A protein surface that mixes exposed hydrocarbon with charged side chains sets a binder two tasks: to shield the nonpolar groups from water, and to do so without burying a charge that has no partner. Such a surface, mostly helical, is offered by an HTH arsR-type domain-containing protein from Alphaproteobacteria, approached here with an 80-residue minibinder. All structures and effects described come from computational prediction, and none from a binding experiment.

Target sequence: MNASAAAKVFAELGNETRLAVLLLLIRSGKEGLSIADIQSHLEIPLSTLSFHIQALAGADLIERERHGRMVMCRPNFDVLNEAVTYLKRECCVGVPARRRQAAE

Starting binder sequence: SKFERRLKRNAKRLKALKKKYARKNPGGSSNKAAEIIFKLVESLIEDAMKAVENGEEYAYEDELLDSIDLLLDVLAEMIQ

The predicted pose of the binder on its target:
Amino acid sequence: MNASAAAKVFAELGNETRLAVLLLLIRSGKEGLSIADIQSHLEIPLSTLSFHIQALAGADLIERERHGRMVMCRPNFDVLNEAVTYLKRECCVGVPARRRQAAE
Amino acid sequence: SKFERRLKRNAKRLKALKKKYARKNPGGSSNKAAEIIFKLVESLIEDAMKAVENGEEYAYEDELLDSIDLLLDVLAEMIQ
Repeated sequence: MNASAAAKVFAELGNETRLAVLLLLIRSGKEGLSIADIQSHLEIPLSTLSFHIQALAGADLIERERHGRMVMCRPNFDVLNEAVTYLKRECCVGVPARRRQAAE
Repeated sequence: SKFERRLKRNAKRLKALKKKYARKNPGGSSNKAAEIIFKLVESLIEDAMKAVENGEEYAYEDELLDSIDLLLDVLAEMIQ
């Protein structure tokens, strides 16, 4: 993952609605949710939701899969973890933080 | 459960990191990346704790815990 891709992930996560969408998907199970299900839970206009879904998909934070006429959305933990790993690497400073703390 | 115990441990670690961050940034948000990560971890833990309280299964337990651990490590490095 490059700097541009990582920056996009964190920019998209800085929005409360997009974060709420992601959390809902994480809770929903591995089959995911349709866009209609997401809208029903969040109670926001479809155009607003569609904008945020496109933004999340643009950062690869969610995966979309067509099942007939429905689009199922799922969270992409691999992308989230890659972006966080990139950020940790680019902090470049702290030497000691890699050690696990002892219990207590 | 193991999930619940790790979530509680992570919540404690987050609380300590928030205190340290507040001491180092008394005037507000000077580090937007740290604040986004704090909000994300906070939301992940709160949502998962609600599922535990309600006796609900959480589909992504291992993935969630791994992501939270990594995010907390990043926060710890950022505010040193």

The binder meets the target with its second and third helices and the loop between them. Each design is compared with the parent sequence, meaning the best one so far.

The first design, D47E, lengthens a second-helix aspartate that lies against target Arg27 and forms a salt bridge with it. Computed binding goes down. No reliable pose emerges, but since the charge is unchanged, the carboxylate's placement may matter.

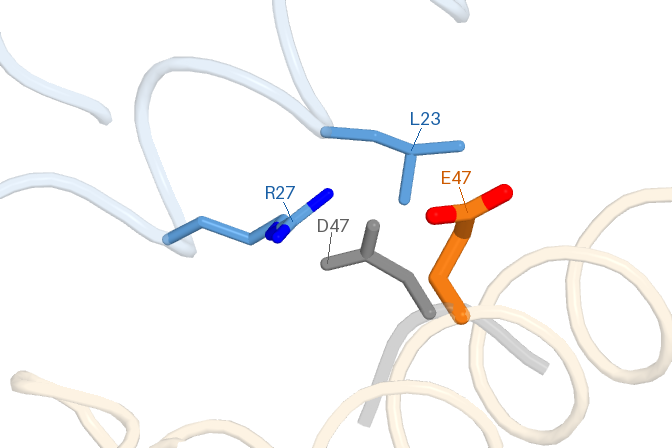
D47E near target Leu23 and Arg27, with the old side chain gray, the new one orange and target residues blue. Here and below, any dashes link polar atoms that lie close in one sampled model; the text counts only contacts that most of the models share.

On the same helix, I37M replaces an isoleucine that rests on target Phe10. Predicted binding is much weaker. The complex cannot be placed with confidence; flexible, unbranched methionine may present a poorer surface to the ring.

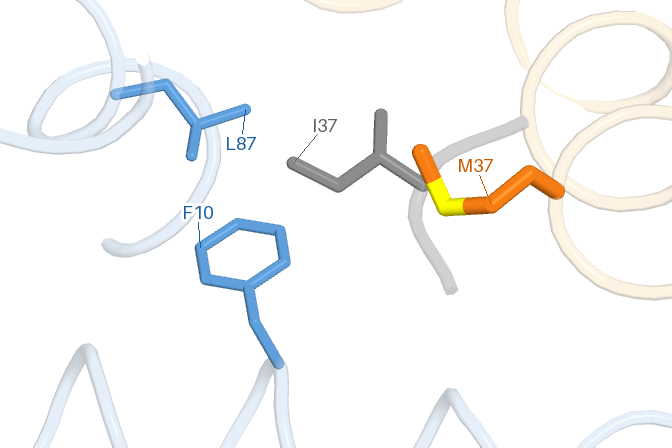
I37M with target Phe10 and Leu87.

L40I and E63L are made together. Binder Leu40, on the second helix, grazes target Leu13, Leu19 and Leu80, while Glu63, on the third, pairs with target Lys30 and touches Phe77. The design underperforms badly in silico and has no dependable pose. Leucine cannot make the salt bridge, a plausible cost, though neither mutation is tested alone.

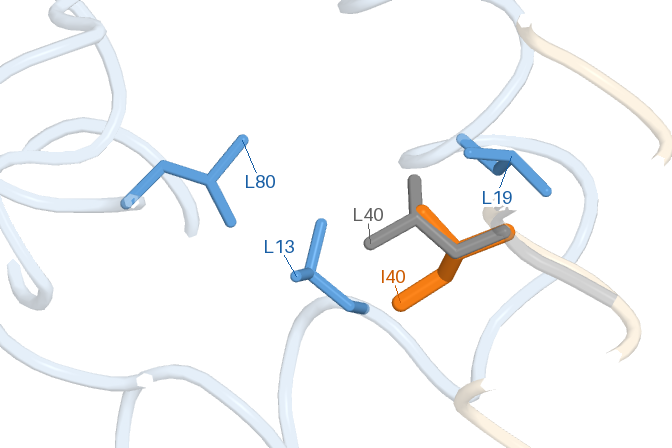
L40I, laid onto the parent's pose, with target Leu13, Leu19 and Leu80.

D47G removes the side chain that pairs with target Arg27, and is predicted to be deleterious. The binding mode is uncertain, but glycine both forfeits the charge and tends to loosen a helix.

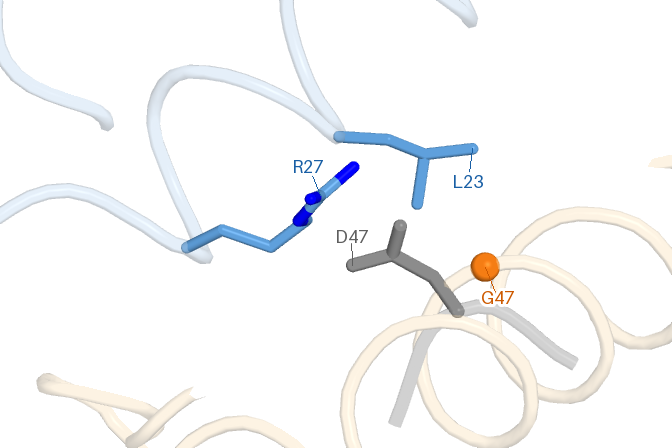
D47G with target Leu23 and Arg27.

In the third helix, S67L replaces a serine that touches target Phe77 and hydrogen-bonds to Asn81. Computed binding goes up, and this design becomes the parent sequence. The leucine keeps the Phe77 contact and reaches target Leu80, so the added nonpolar burial probably outweighs the lost hydrogen bond.

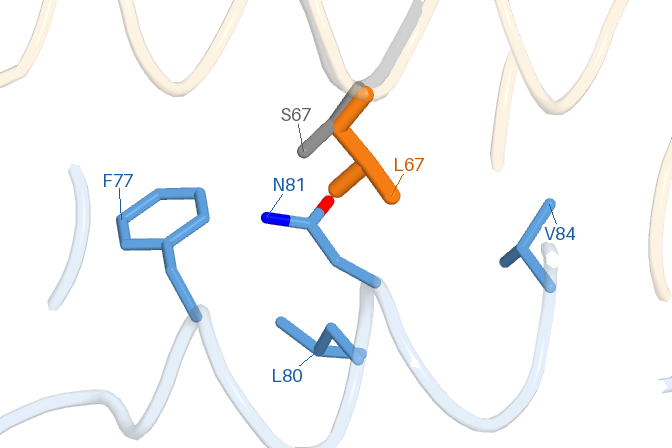
S67L with target Phe77, Leu80, Asn81 and Val84.

One turn along, L71Y puts an aromatic ring in place of a leucine that sits against target Val84. The mutation is expected to hurt severely. No trustworthy pose results, and tyrosine may be too bulky or too polar for this aliphatic patch.

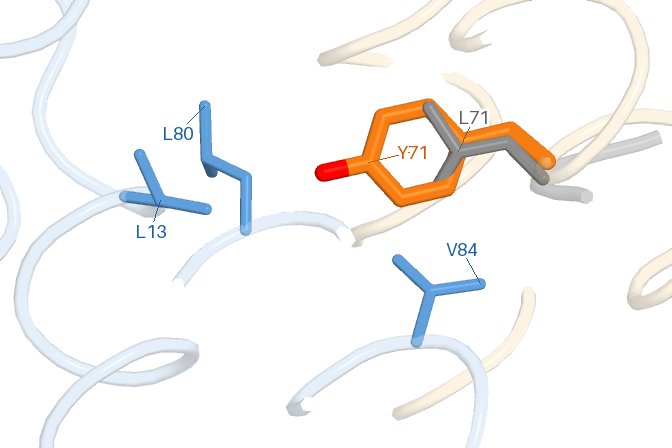
L71Y with target Leu13, Leu80 and Val84.

L44Q introduces an amide where a second-helix leucine meets target Leu23. Computed binding drops sharply. Although the geometry is unresolved, glutamine would probably give up water here without finding a hydrogen-bond partner.

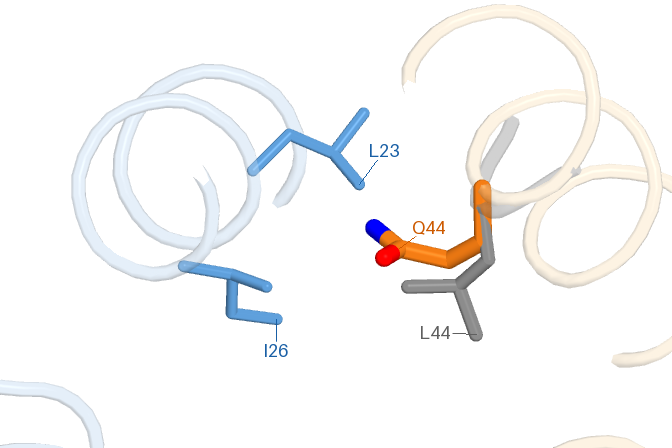
L44Q, laid onto the parent's pose, with target Leu23 and Ile26.

In the loop, Y58W enlarges a ring that covers target Ile26 and Arg27. This design underperforms in silico. Tryptophan keeps both contacts, and binder Ala59 adds one with target Lys30, so the contacts leave the decline unexplained.

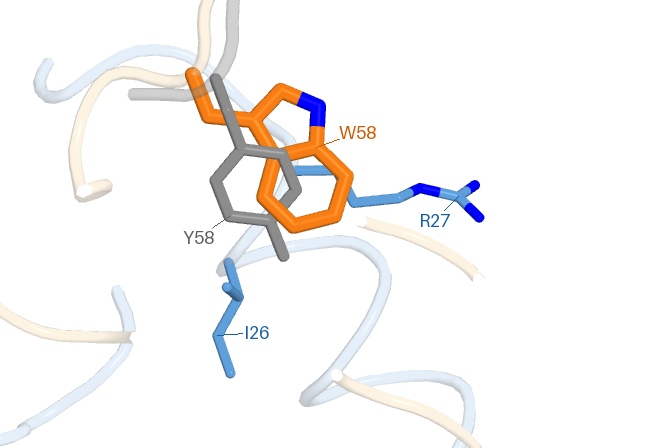
Y58W with target Ile26 and Arg27.

Y58M and A59V alter that same tyrosine and the adjacent alanine, which lies on target Gly29. Predicted binding is far weaker, with no convincing pose. Loss of the flat ring, crowding by valine, or both could be responsible.

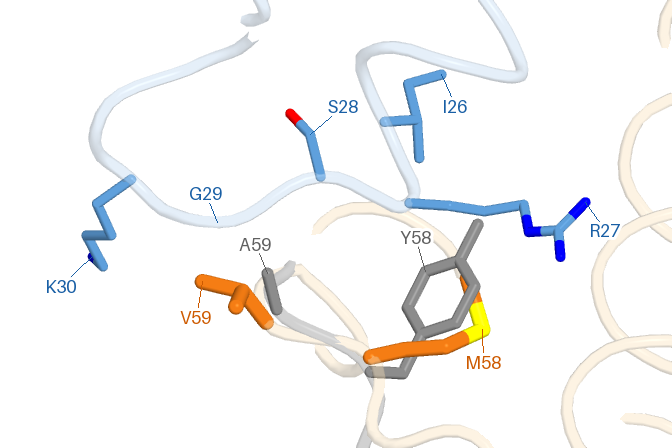
Y58M and A59V with target Ile26, Arg27, Ser28, Gly29 and Lys30.

The next design combines L40I with L70V. Binder Leu40 only brushes target Leu13 and Leu19, and Leu70, in the third helix, contacts target Val84. The pair is expected to hurt. Ile40 now presses on Leu13, Val70 retains Val84, and binder Leu67 also reaches Val84. These contacts suggest no cause, although both new residues are beta-branched and suit a helix less well than leucine.

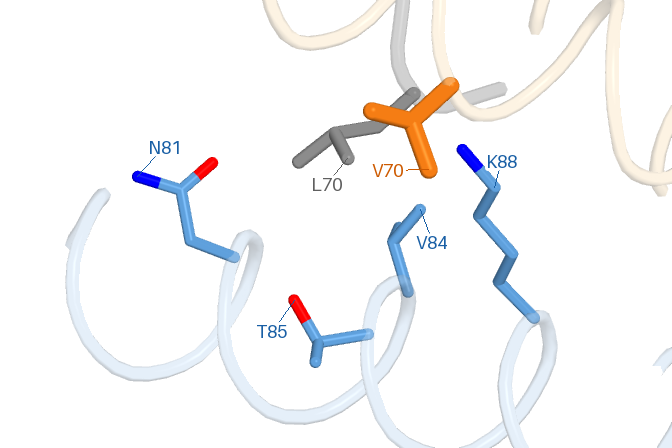
L70V with target Asn81, Val84, Thr85 and Lys88.

Near the end of the third helix, E77M replaces a glutamate that scarcely reaches target Lys88 and Cys91. It outperforms the parent sequence in silico and is carried forward. Methionine settles against target Lys88 and Cys92, probably because its long nonpolar chain suits the lysine's hydrocarbon stem and the cysteine's sulfur.

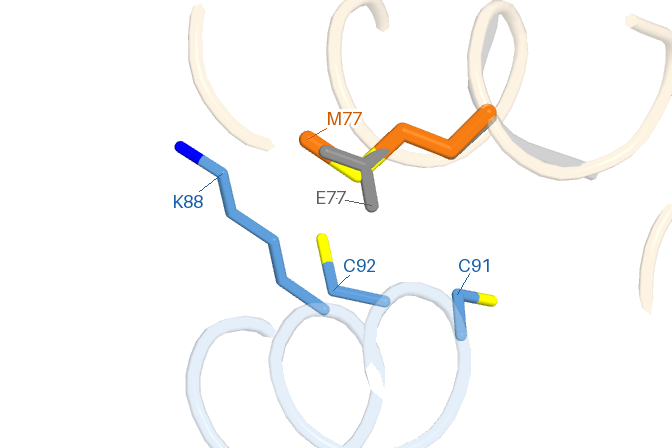
E77M with target Lys88, Cys91 and Cys92.

M78T shortens the neighbouring methionine, which contacts target Cys91. The mutation is predicted to be neutral and is not kept. Threonine hardly reaches Cys91, and binder Ile37 loses target Leu87, while binder Lys39 gains target Leu19 and binder Glu56 pairs with target Arg27. These changes may offset one another.

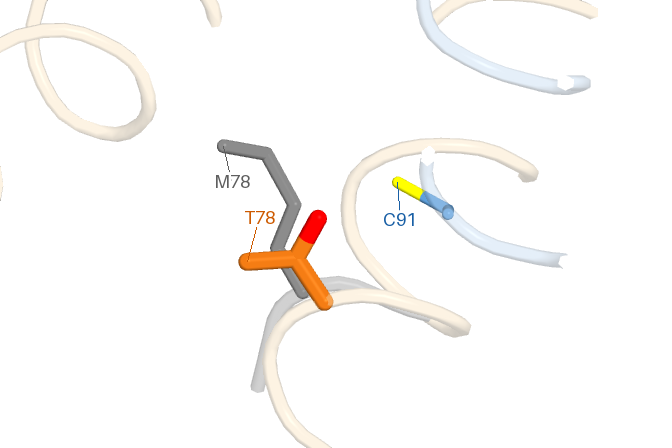
M78T with target Cys91.

D47E is now made in the current parent sequence, where the aspartate touches target Leu23 and Arg27 and retains its salt bridge. Computed binding falls steeply. Glutamate preserves the bridge and the Leu23 contact but no longer lies closely against Arg27, suggesting that the shorter side chain fits more snugly.

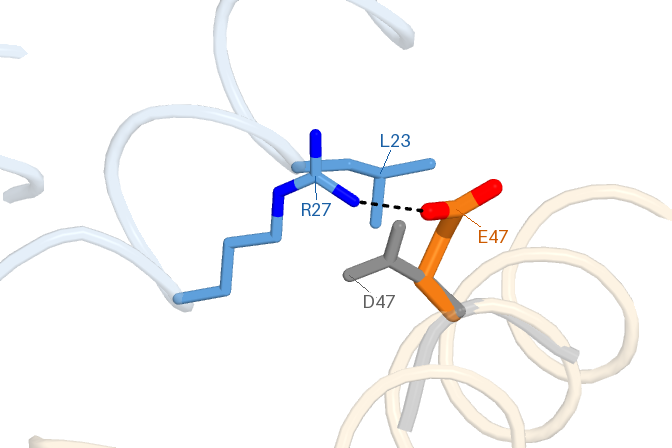
D47E with target Leu23 and Arg27.

I36L and D73E change a second-helix isoleucine that just skims target Phe10 and a third-helix aspartate paired with target Lys88. Predicted binding is stronger, and both enter the parent sequence. Leu36 and binder Ile37 now press on Phe10, and Glu73 maintains the salt bridge. Better coverage of the ring is a plausible reason, but the two contributions cannot be separated.

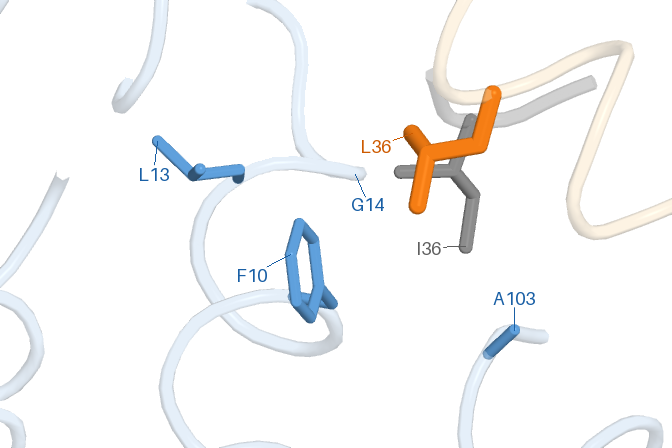
I36L with target Phe10, Leu13, Gly14 and Ala103.

L44V and D47E together alter two binder residues that touch target Leu23, the aspartate also lying against and pairing with Arg27. The combination is predicted to be strongly deleterious. Val44 still meets Leu23, but Glu47 keeps only its salt bridge; binder Glu56 also pairs with Arg27, and binder Ile37 loses target Phe10. Since D47E alone was already costly, valine's share is unknown.

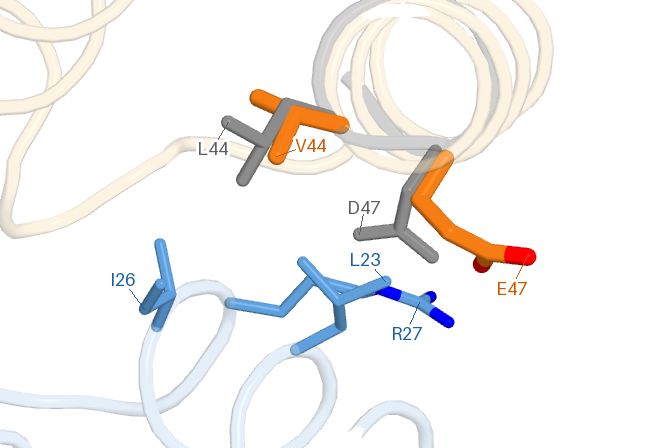
L44V and D47E with target Leu23, Ile26 and Arg27.

L64T changes a third-helix leucine in only faint contact with target Ile26 and Phe77. The mutation is expected to help and joins the parent sequence. Threonine's contacts are equally faint, but binder Ala59 gains a backbone-to-backbone hydrogen bond with target Arg27 and touches Ser28, while binder Asp47 leaves target Leu23. The smaller residue may act indirectly, letting the loop settle closer.

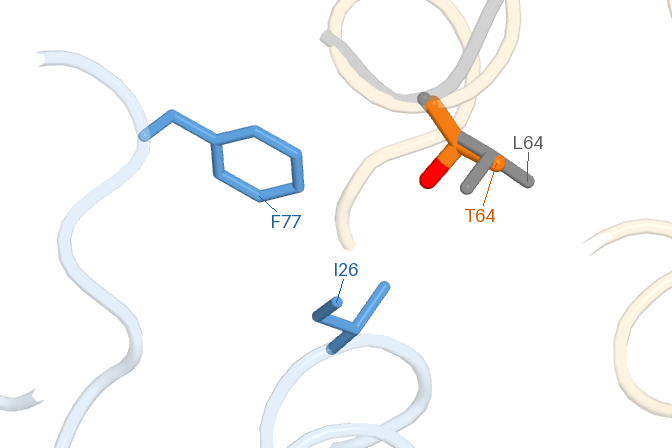
L64T with target Ile26 and Phe77.

L67V shortens the binder leucine resting on target Leu80. The design underperforms by a wide margin in silico. Valine touches target Leu80 and Asn81, yet binder Ala59 loses its hydrogen bond and Ser28 contact, and binder Lys39 loses its salt bridge to target Glu16. Leucine's reach may be what seats the wider interface.

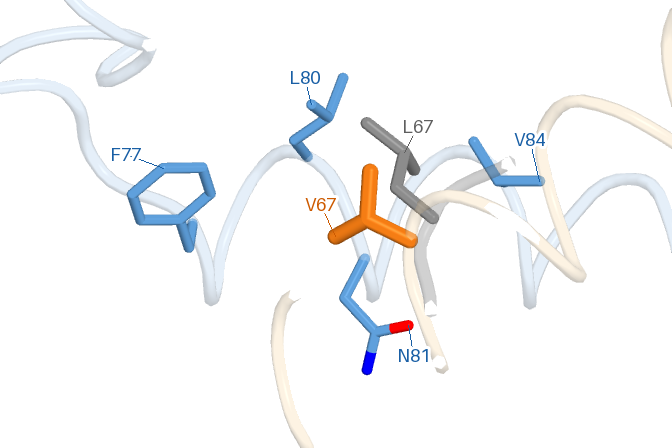
L67V with target Phe77, Leu80, Asn81 and Val84.

I37L exchanges isomers at a binder position contacting target Phe10 and Leu87. Computed binding is essentially unchanged, and the parent sequence stands. Both contacts persist, and binder Glu73 lies closer against target Lys88. Unlike methionine, either branched isomer seems to fit.

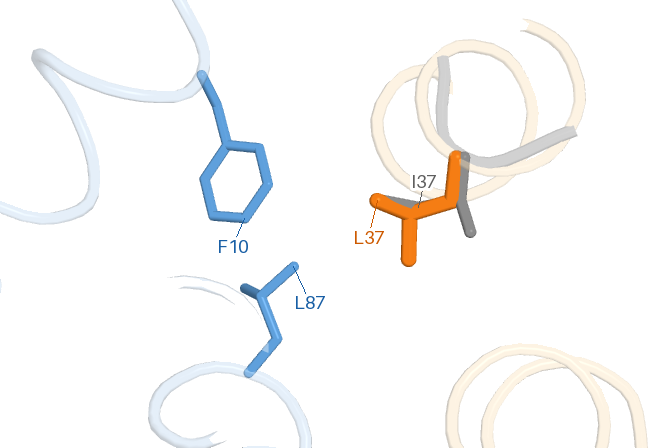
I37L with target Phe10 and Leu87.

K50E reverses the charge of a second-helix lysine with no stable target contact. It is predicted to be neutral and is not adopted. Glu50 forms a salt bridge with target Arg27, but the one between binder Lys39 and target Glu16 disappears, perhaps cancelling the gain.

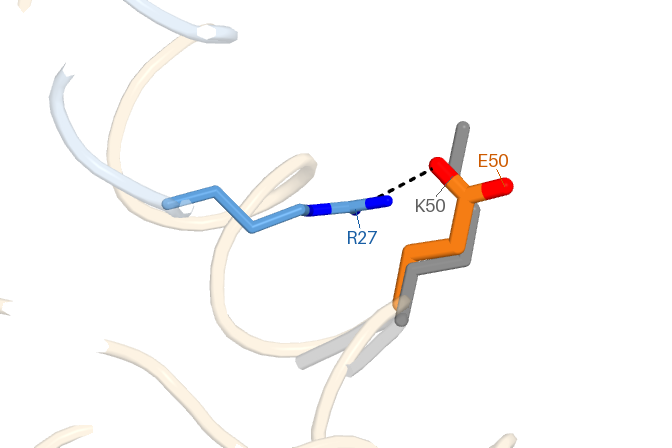
K50E with target Arg27.

The best design overall carries I36L, L64T, S67L, D73E and E77M. Its interface is modelled with confidence, and its predicted binding is much stronger than that of the starting binder.

Best binder sequence: SKFERRLKRNAKRLKALKKKYARKNPGGSSNKAAELIFKLVESLIEDAMKAVENGEEYAYEDETLDLIDLLLEVLAMMIQ

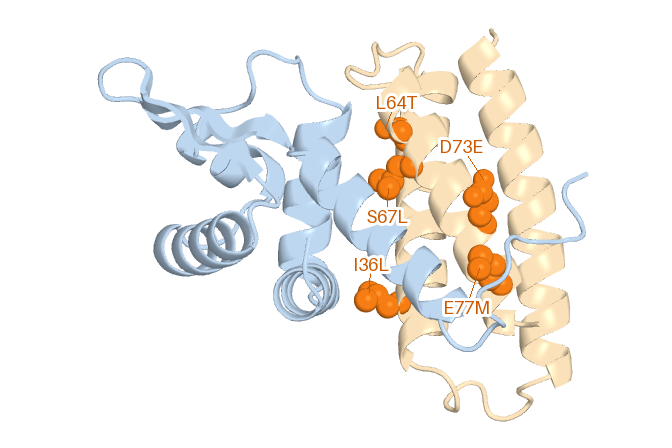
The final complex, with the target pale blue, the binder pale orange and side chains that differ from the start as orange spheres.

Against this target, the predictions favor a well-fitted aliphatic face. Binder Leu36 and an isoleucine or leucine at 37 cover target Phe10, Leu44 meets target Leu23, and leucines at 67, 70 and 71 cover target Leu80 and Val84. Binder Val74 and Met77 extend this face over target Leu87, Lys88 and Cys91, while position 78 accepts methionine or threonine. In the loop, binder Tyr58 and Tyr60 lie over target Ile26, and a small threonine at 64 accompanies a backbone hydrogen bond from nearby Ala59 to target Arg27.

Around this face, binder Lys39, Asp47, Glu63 and Glu73 pair with target Glu16, Arg27, Lys30 and Lys88, respectively. Position 47 specifically favors aspartate over glutamate or glycine, and an extra acid at 50 brings no predicted gain. The predictions argue against methionine at 37, glutamine at 44, tryptophan at 58, serine or valine at 67 and tyrosine at 71, so neither greater bulk nor a conserved charge can be assumed to substitute for the shape that fits.